# Fitting a nanobody to a bacterial SCP orthologue domain

A surface that mixes hydrophobic side chains with charges of both signs poses an awkward problem: a binder must cover the nonpolar parts without stranding charged groups away from water. The site studied here, on a bacterial SCP orthologue domain-containing protein from the Terrabacteria group, was such a surface.

Target sequence: MARAKIPDEVGGPATRAAVAGGADRETTATAVRYLLQLLAERAPGNTVEVRVPPFGAVQCIPGPRHTRGTPPNVIETDAATWLSLASGGTTWEEGVASGRIHASGQRASLEGLVPLRY

Starting nanobody: DVQLVESGGGLVQAGGSLRLSCAASGFTDDIFLLYWGRQAPGKGREWVSGILASGGIKAYAKSVKGRFTISRDNAKNTLYLQMNNLKPEDTALYYCARLDLDEGEEVYWGQGTQVTVSS

Computed backbone of the complex, before any changes:
Amino acid sequence: MARAKIPDEVGGPATRAAVAGGADRETTATAVRYLLQLLAERAPGNTVEVRVPPFGAVQCIPGPRHTRGTPPNVIETDAATWLSLASGGTTWEEGVASGRIHASGQRASLEGLVPLRY
Amino acid sequence: DVQLVESGGGLVQAGGSLRLSCAASGFTDDIFLLYWGRQAPGKGREWVSGILASGGIKAYAKSVKGRFTISRDNAKNTLYLQMNNLKPEDTALYYCARLDLDEGEEVYWGQGTQVTVSS
């Protein structure tokens, strides 16, 4: 059974509410997952895993597949930082420098891919 | 276990109204999206309308906006779809679905209730 996607008609408003602040947990979860969905659509691929626990994760970015003996490319951040990255409130560089984004692996970067259009 | 049960379908003349219900049971997660979908004969599933558990966001497919209203009653754990000004192209099996948002992307489906709109 194919995985369901969050419709733009739900995801867009949820994202706008979450970015504005004060959104409840459901709206935040919906926004986080929807924005991860948009990232994977903008940069389809399996080179980088982006994790935003507890709400979701995606694979993205074209490139060589991970091979045995090489470190995986992983980006992990929290919901607030992910929302800020996706909306343009925090740059990729700022998020990494401040320690709010954990990036591991040579290709683990979202520079040029954020902010997203929602 | 978990269960979604639709009711309220039937045969109605064009221009008429129906109210669908979806009773949910057995779910433990508090963060989820509820929606109605439909499947006309020989066609794929079409998303119709969705609502967050909190009720703060409601959304509709373009083809039904202005005619259909989604709502929920948390005390009864029931999802509703009020369908007004029905058209023959609304004829379909209508089912409710639940997408859990807290963990994984599991989708639960009901069995569906048939809506038939005669011209």

All structures were predicted, and each effect on binding was judged by computation rather than measured. Residues are numbered sequentially along each chain, not by an antibody scheme.

## Round 1: L99D and D100Y

In the binder's CDR3, L99 grazed target I6 and R33, while the D100 backbone hydrogen-bonded to R33. The double mutant underperformed the starting design in silico and was dropped. It yielded no reliable pose, so a penalty for placing charge beside I6 remained conjecture.

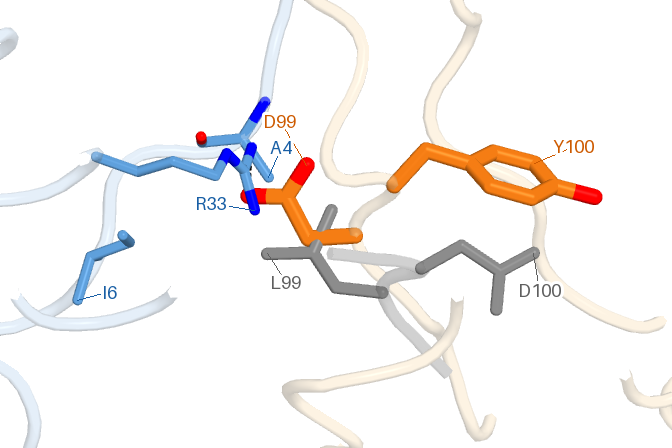
L99D and D100Y near target A4, I6 and R33, with old side chains gray, new ones orange and target residues blue. These views use one predicted model apiece and draw its polar contacts as dashes; a bond that most other predictions lack is treated as absent in the text.

## Round 2: S54I and E105W

Binder S54, in CDR2, hydrogen-bonded to target D24 and E26, and E105, in CDR3, formed a salt bridge with target R3. With both made hydrophobic, the variant underperformed in silico. Its placement was uncertain, and neither mutation could be blamed alone.

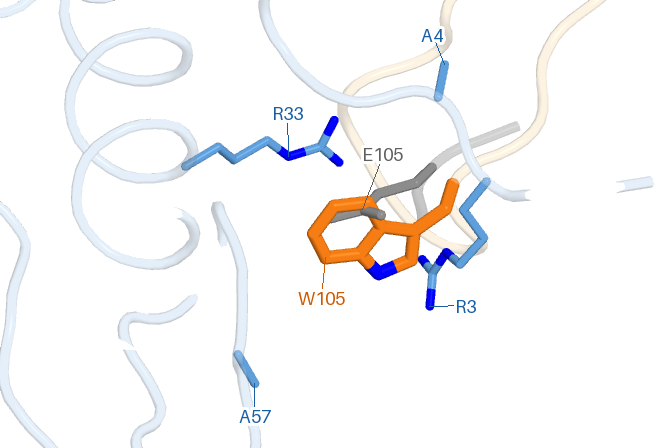
E105W, overlaid on the earlier pose, with target R3, A4, R33 and A57.

## Round 3: I57H and L101E

CDR2 residue I57 rested on target V10, P13 and A14. CDR3 residue L101 lay against target T30 and R33, its backbone bonding to the latter. In silico, the mutant underperformed the start by a wide margin. No dependable pose emerged, but both mutations put polar groups where hydrocarbon had packed, a plausible cost.

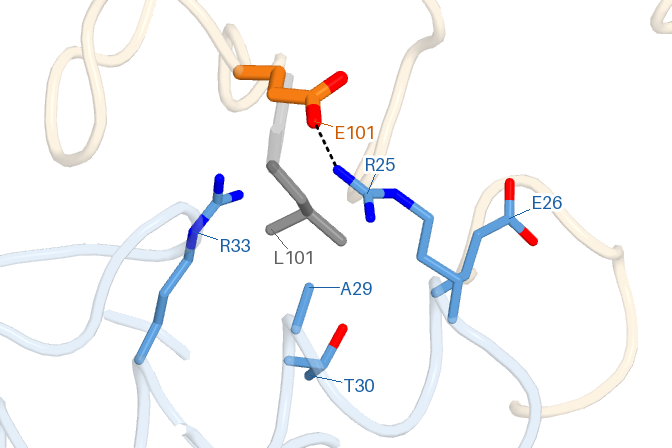
L101E with target R25, E26, A29, T30 and R33.

## Round 4: L99W and D102W

Both CDR3 positions made only glancing contact, L99 with target I6 and R33, and D102 with target R33, P54 and F55. The tryptophan pair underperformed in silico, leaving the start as the running best. The complex could not be modelled with confidence; perhaps the rings lacked room.

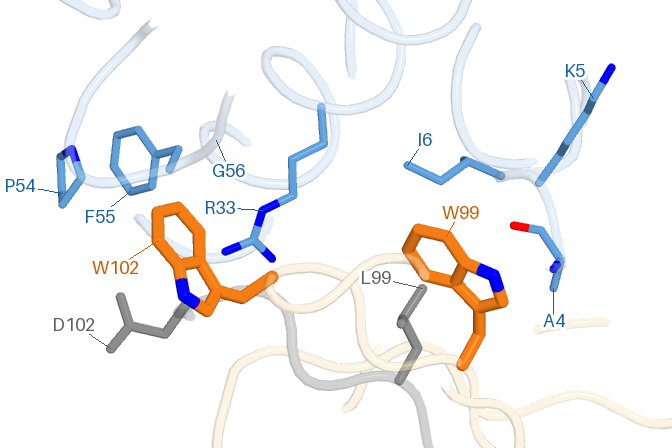
L99W and D102W with target A4, I6, R33, P54 and F55.

## Round 5: D100E and E105Q

Binder D100 held target R33 through its backbone, and binder E105 paired with target R3. This variant outperformed the start in silico and became the running best. E100 kept the backbone bond, while Q105 exchanged the salt bridge for a hydrogen bond to the backbone of target A57. Binder I57 lost contact with target P13. The neutral amide may have seated CDR3 better, although neither mutation was tested alone.

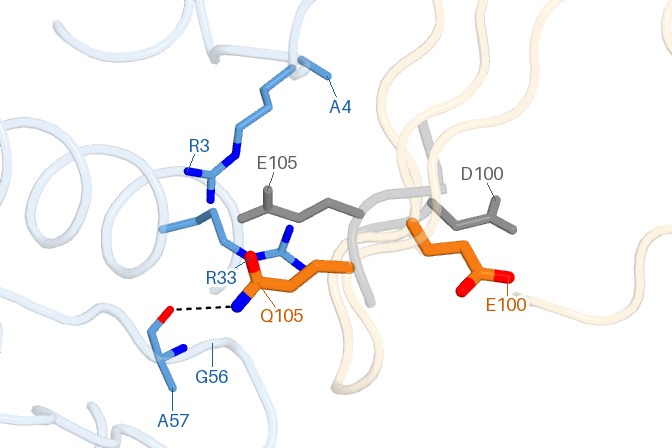
E105Q and D100E with target R3, A4, R33, G56 and A57.

## Round 6: I31E and Y35W

In CDR1, I31 packed against target R25 and E26, and Y35 brushed target A4. The mutant underperformed the running best in silico. E31 formed salt bridges with target R25 and R33, but W35 found no steady partner, and the hydrogen bonds from binder E100 and Q105 disappeared. The new ion pairs apparently did not repay those losses.

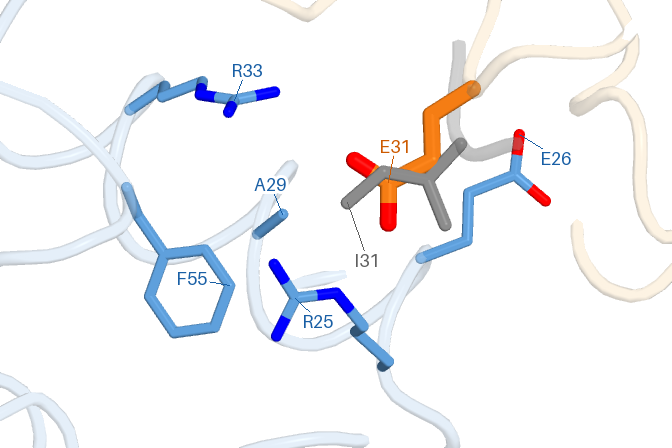
I31E with target R25, E26, A29, R33 and F55.

## Round 7: I57E and E100A

Binder I57 now leaned on target A14, and the E100 backbone bonded to target R33. Replacing both gave a design that underperformed heavily in silico and had no trustworthy pose. Glutamate probably suited the nonpolar patch poorly, though the alanine may also have contributed.

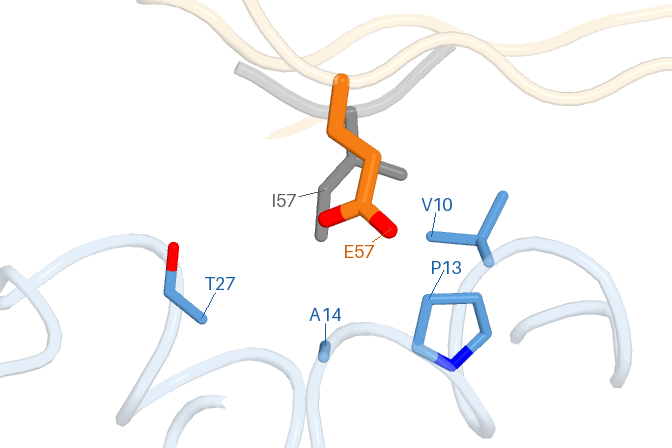
I57E, overlaid on the earlier pose, with target V10, P13, A14 and T27.

## Round 8: L52N and D102A

CDR2 residue L52 packed against target E26 and T30, while binder D102 skimmed target R33, P54 and F55. In silico, this pair underperformed. N52 only grazed target E26, A102 only grazed target R33, and binder F32 lost its backbone bond to E26. New contacts from binder Y35 and L101 seemingly could not offset the looser fit around E26.

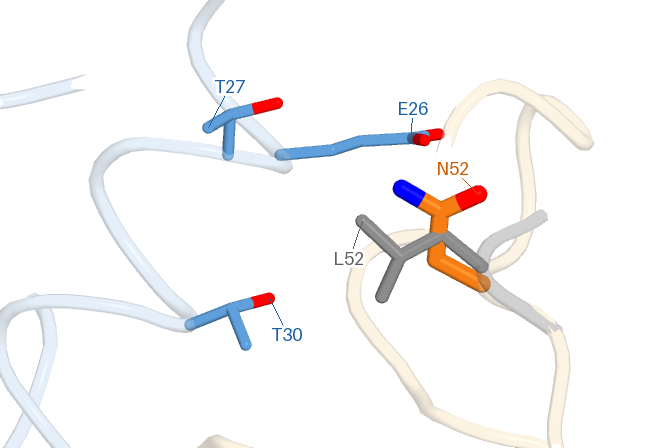
L52N with target E26, T27 and T30.

## Round 9: F32H and S54Y

F32 in CDR1 and S54 in CDR2 both bonded to target E26 through their backbones, and the serine added its hydroxyl. The variant roughly matched the running best in silico and was not adopted. The backbone bonds survived, Y54 packed against E26, and binder I57 regained target P13. Reliance on main-chain atoms may explain the tolerance.

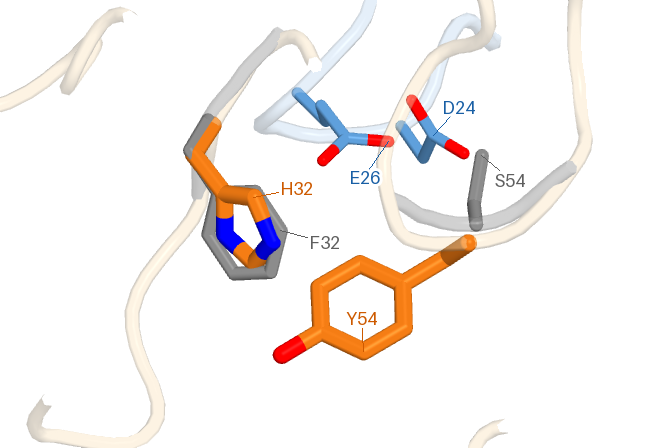
S54Y and F32H with target D24 and E26.

## Round 10: I31V and Y35R

Binder I31 lay on target R25 and E26, and binder Y35 just reached target A4. The resulting design substantially underperformed in silico. Without a credible pose, contacts could not show whether the shorter side chain or the added charge was responsible.

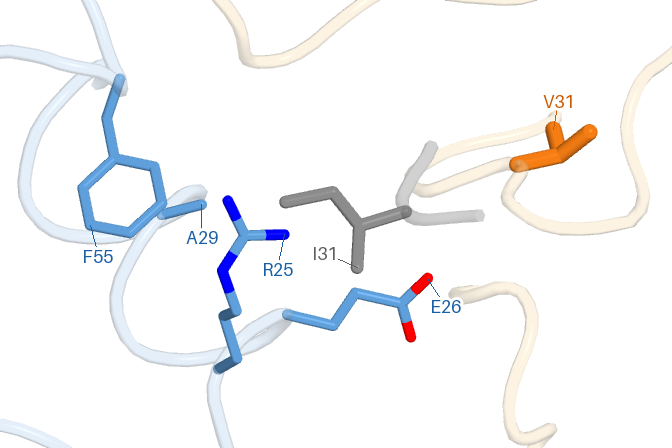
I31V, overlaid on the earlier pose, with target R25, E26, A29 and F55.

## Round 11: L101G and D102V

The backbone of binder L101 bonded to target R33, while neighbouring D102 touched the target only lightly. The mutant underperformed in silico. V102 packed against target R33, L36 and V58, but the pose shifted, and backbone bonds from binder positions 32, 100 and 101 were lost. Glycine's flexibility or valine's new packing may have drawn the loop out of register.

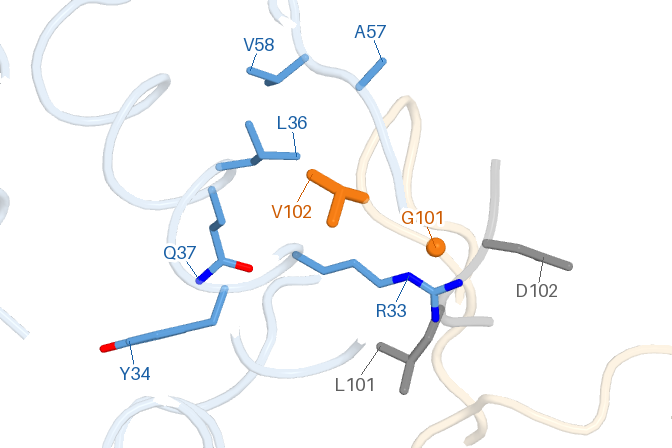
D102V and L101G, with the old binder overlaid on the new pose, near target R33, L36 and V58.

## Round 12: L34E and E100P

CDR1 residue L34 had no steady target contact, whereas binder E100 made its backbone bond to target R33. In silico, the variant outperformed the running best and replaced it. E34 likewise lacked a steady partner, and P100 kept the bond. Binder I57 regained target P13, but F32 lost its bond to target E26 and L52 its packing on target T30. These contacts did not explain the gain. Proline may have stiffened CDR3 usefully, but its effect was not separated from that of L34E.

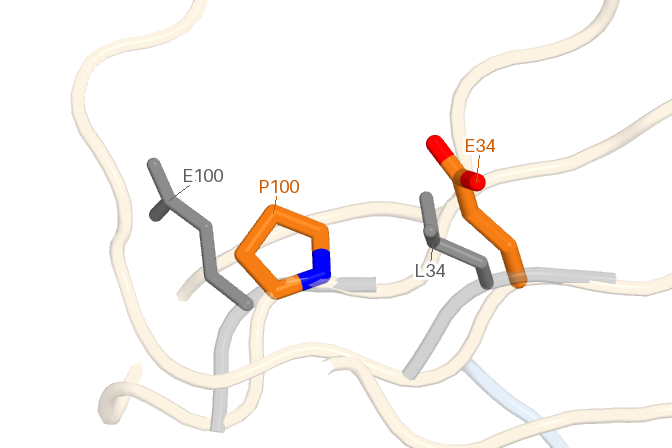
E100P and L34E, with no target residue close enough to be drawn.

## Round 13: I31D and L99Y

Binder I31 still covered target R25 and E26, and binder L99 now nestled against target A4, I6 and R33. This combination greatly underperformed the new running best in silico. D31 gained a salt bridge to R25 but sat near the like charge of E26. Y99 no longer packed against R33, and binder P100 lost its bond there. Both repulsion and a disturbed CDR3 were plausible causes.

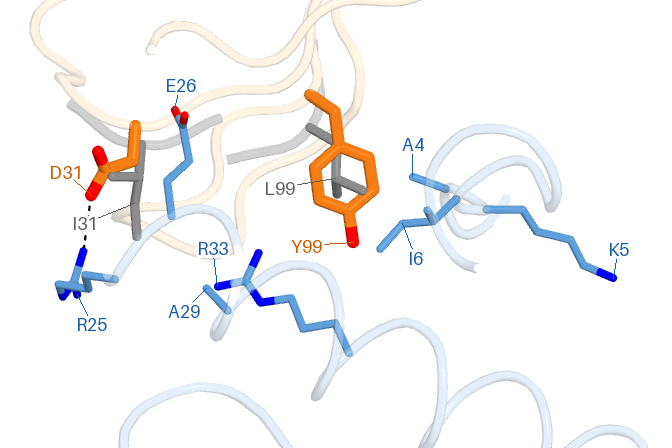
L99Y and I31D with target A4, I6, R25, E26 and R33.

## Round 14: F32L and L101N

Binder F32 made only slight contact with target E26, and the L101 backbone bonded to target R33. By a large margin, the mutant underperformed in silico. Its pose was unresolved. As in rounds 3 and 11, removing this leucine may have unsettled the loop, though F32L could have shared the blame.

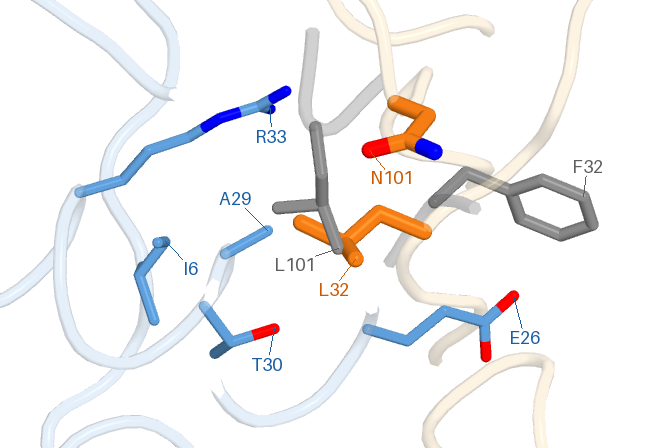
L101N and F32L with target I6, E26, A29, T30 and R33.

## Round 15: I31R and E103G

Binder I31 rested on target R25 and E26. In CDR3, E103 made a main-chain hydrogen bond with target P54 and packed against target G56. The design underperformed in silico. R31 preserved the packing but brought positive charge close to R25, and G103 kept only faint contacts. Either change could account for the result.

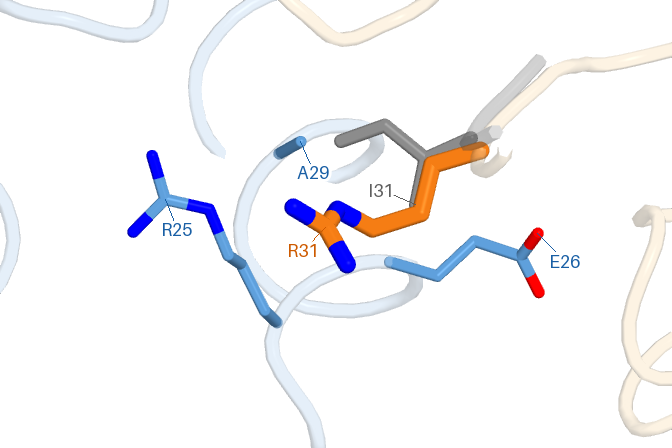
I31R with target R25, E26 and A29.

## Round 16: L52V and D102E

Binder L52 packed against target E26, and the D102 backbone now bonded to target R33. The variant performed about as well as the running best in silico and was not kept. V52 retained the packing, while E102 formed a salt bridge with target R25 in place of the backbone bond. Gains and losses elsewhere, including lost packing of binder L33 on target V10, apparently balanced out.

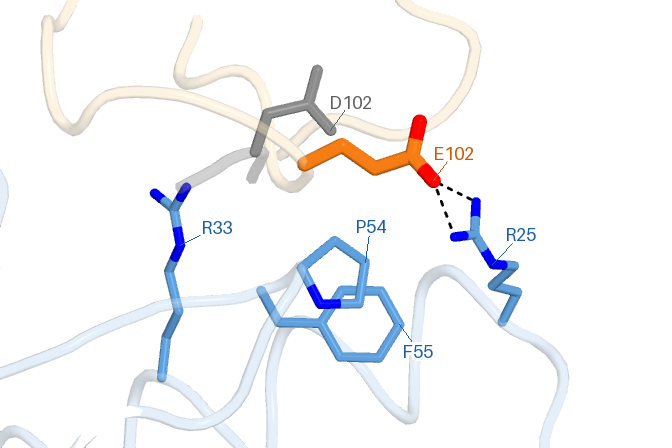
D102E with target R25, R33, P54 and F55.

## The design carrying L34E, D100P and E105Q

The best design overall came from round 12 and retained Q105 from round 5. It far outperformed the start in silico, and its interface was predicted with moderate confidence.

Final nanobody: DVQLVESGGGLVQAGGSLRLSCAASGFTDDIFLEYWGRQAPGKGREWVSGILASGGIKAYAKSVKGRFTISRDNAKNTLYLQMNNLKPEDTALYYCARLPLDEGQEVYWGQGTQVTVSS

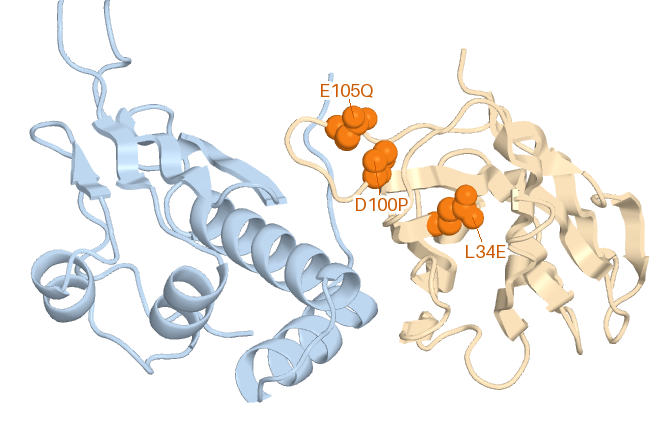
The final complex, with the target pale blue, the binder pale orange and side chains that differ from the start as orange spheres.

## What this target wanted from a binder

Because mutations came in pairs, preferences at single positions remained inferences. The predictions favored aliphatic packing: binder I31 on target R25 and E26, I57 on target V10, P13 and A14, L99 on target A4, I6 and R33, and leucine or valine at binder position 52 against target E26. Binder L33, W47, A59 and V107 added packing but were never varied.

The favored polar contacts came mostly from the main chain. Binder A53 and S54 held target E26, P100 through D102 held target R33, and E103 held target P54. This CDR3 fared best with proline at 100, leucine at 101, an acidic residue at 102 and glutamine at 105.

The predictions disfavored designs with charge at binder position 31, polar residues at 57 or 101, aromatic or acidic residues at 99, large replacements for Y35, or glycine at 101 or 103. Despite the site's charges, no variant that added a salt bridge improved predicted binding.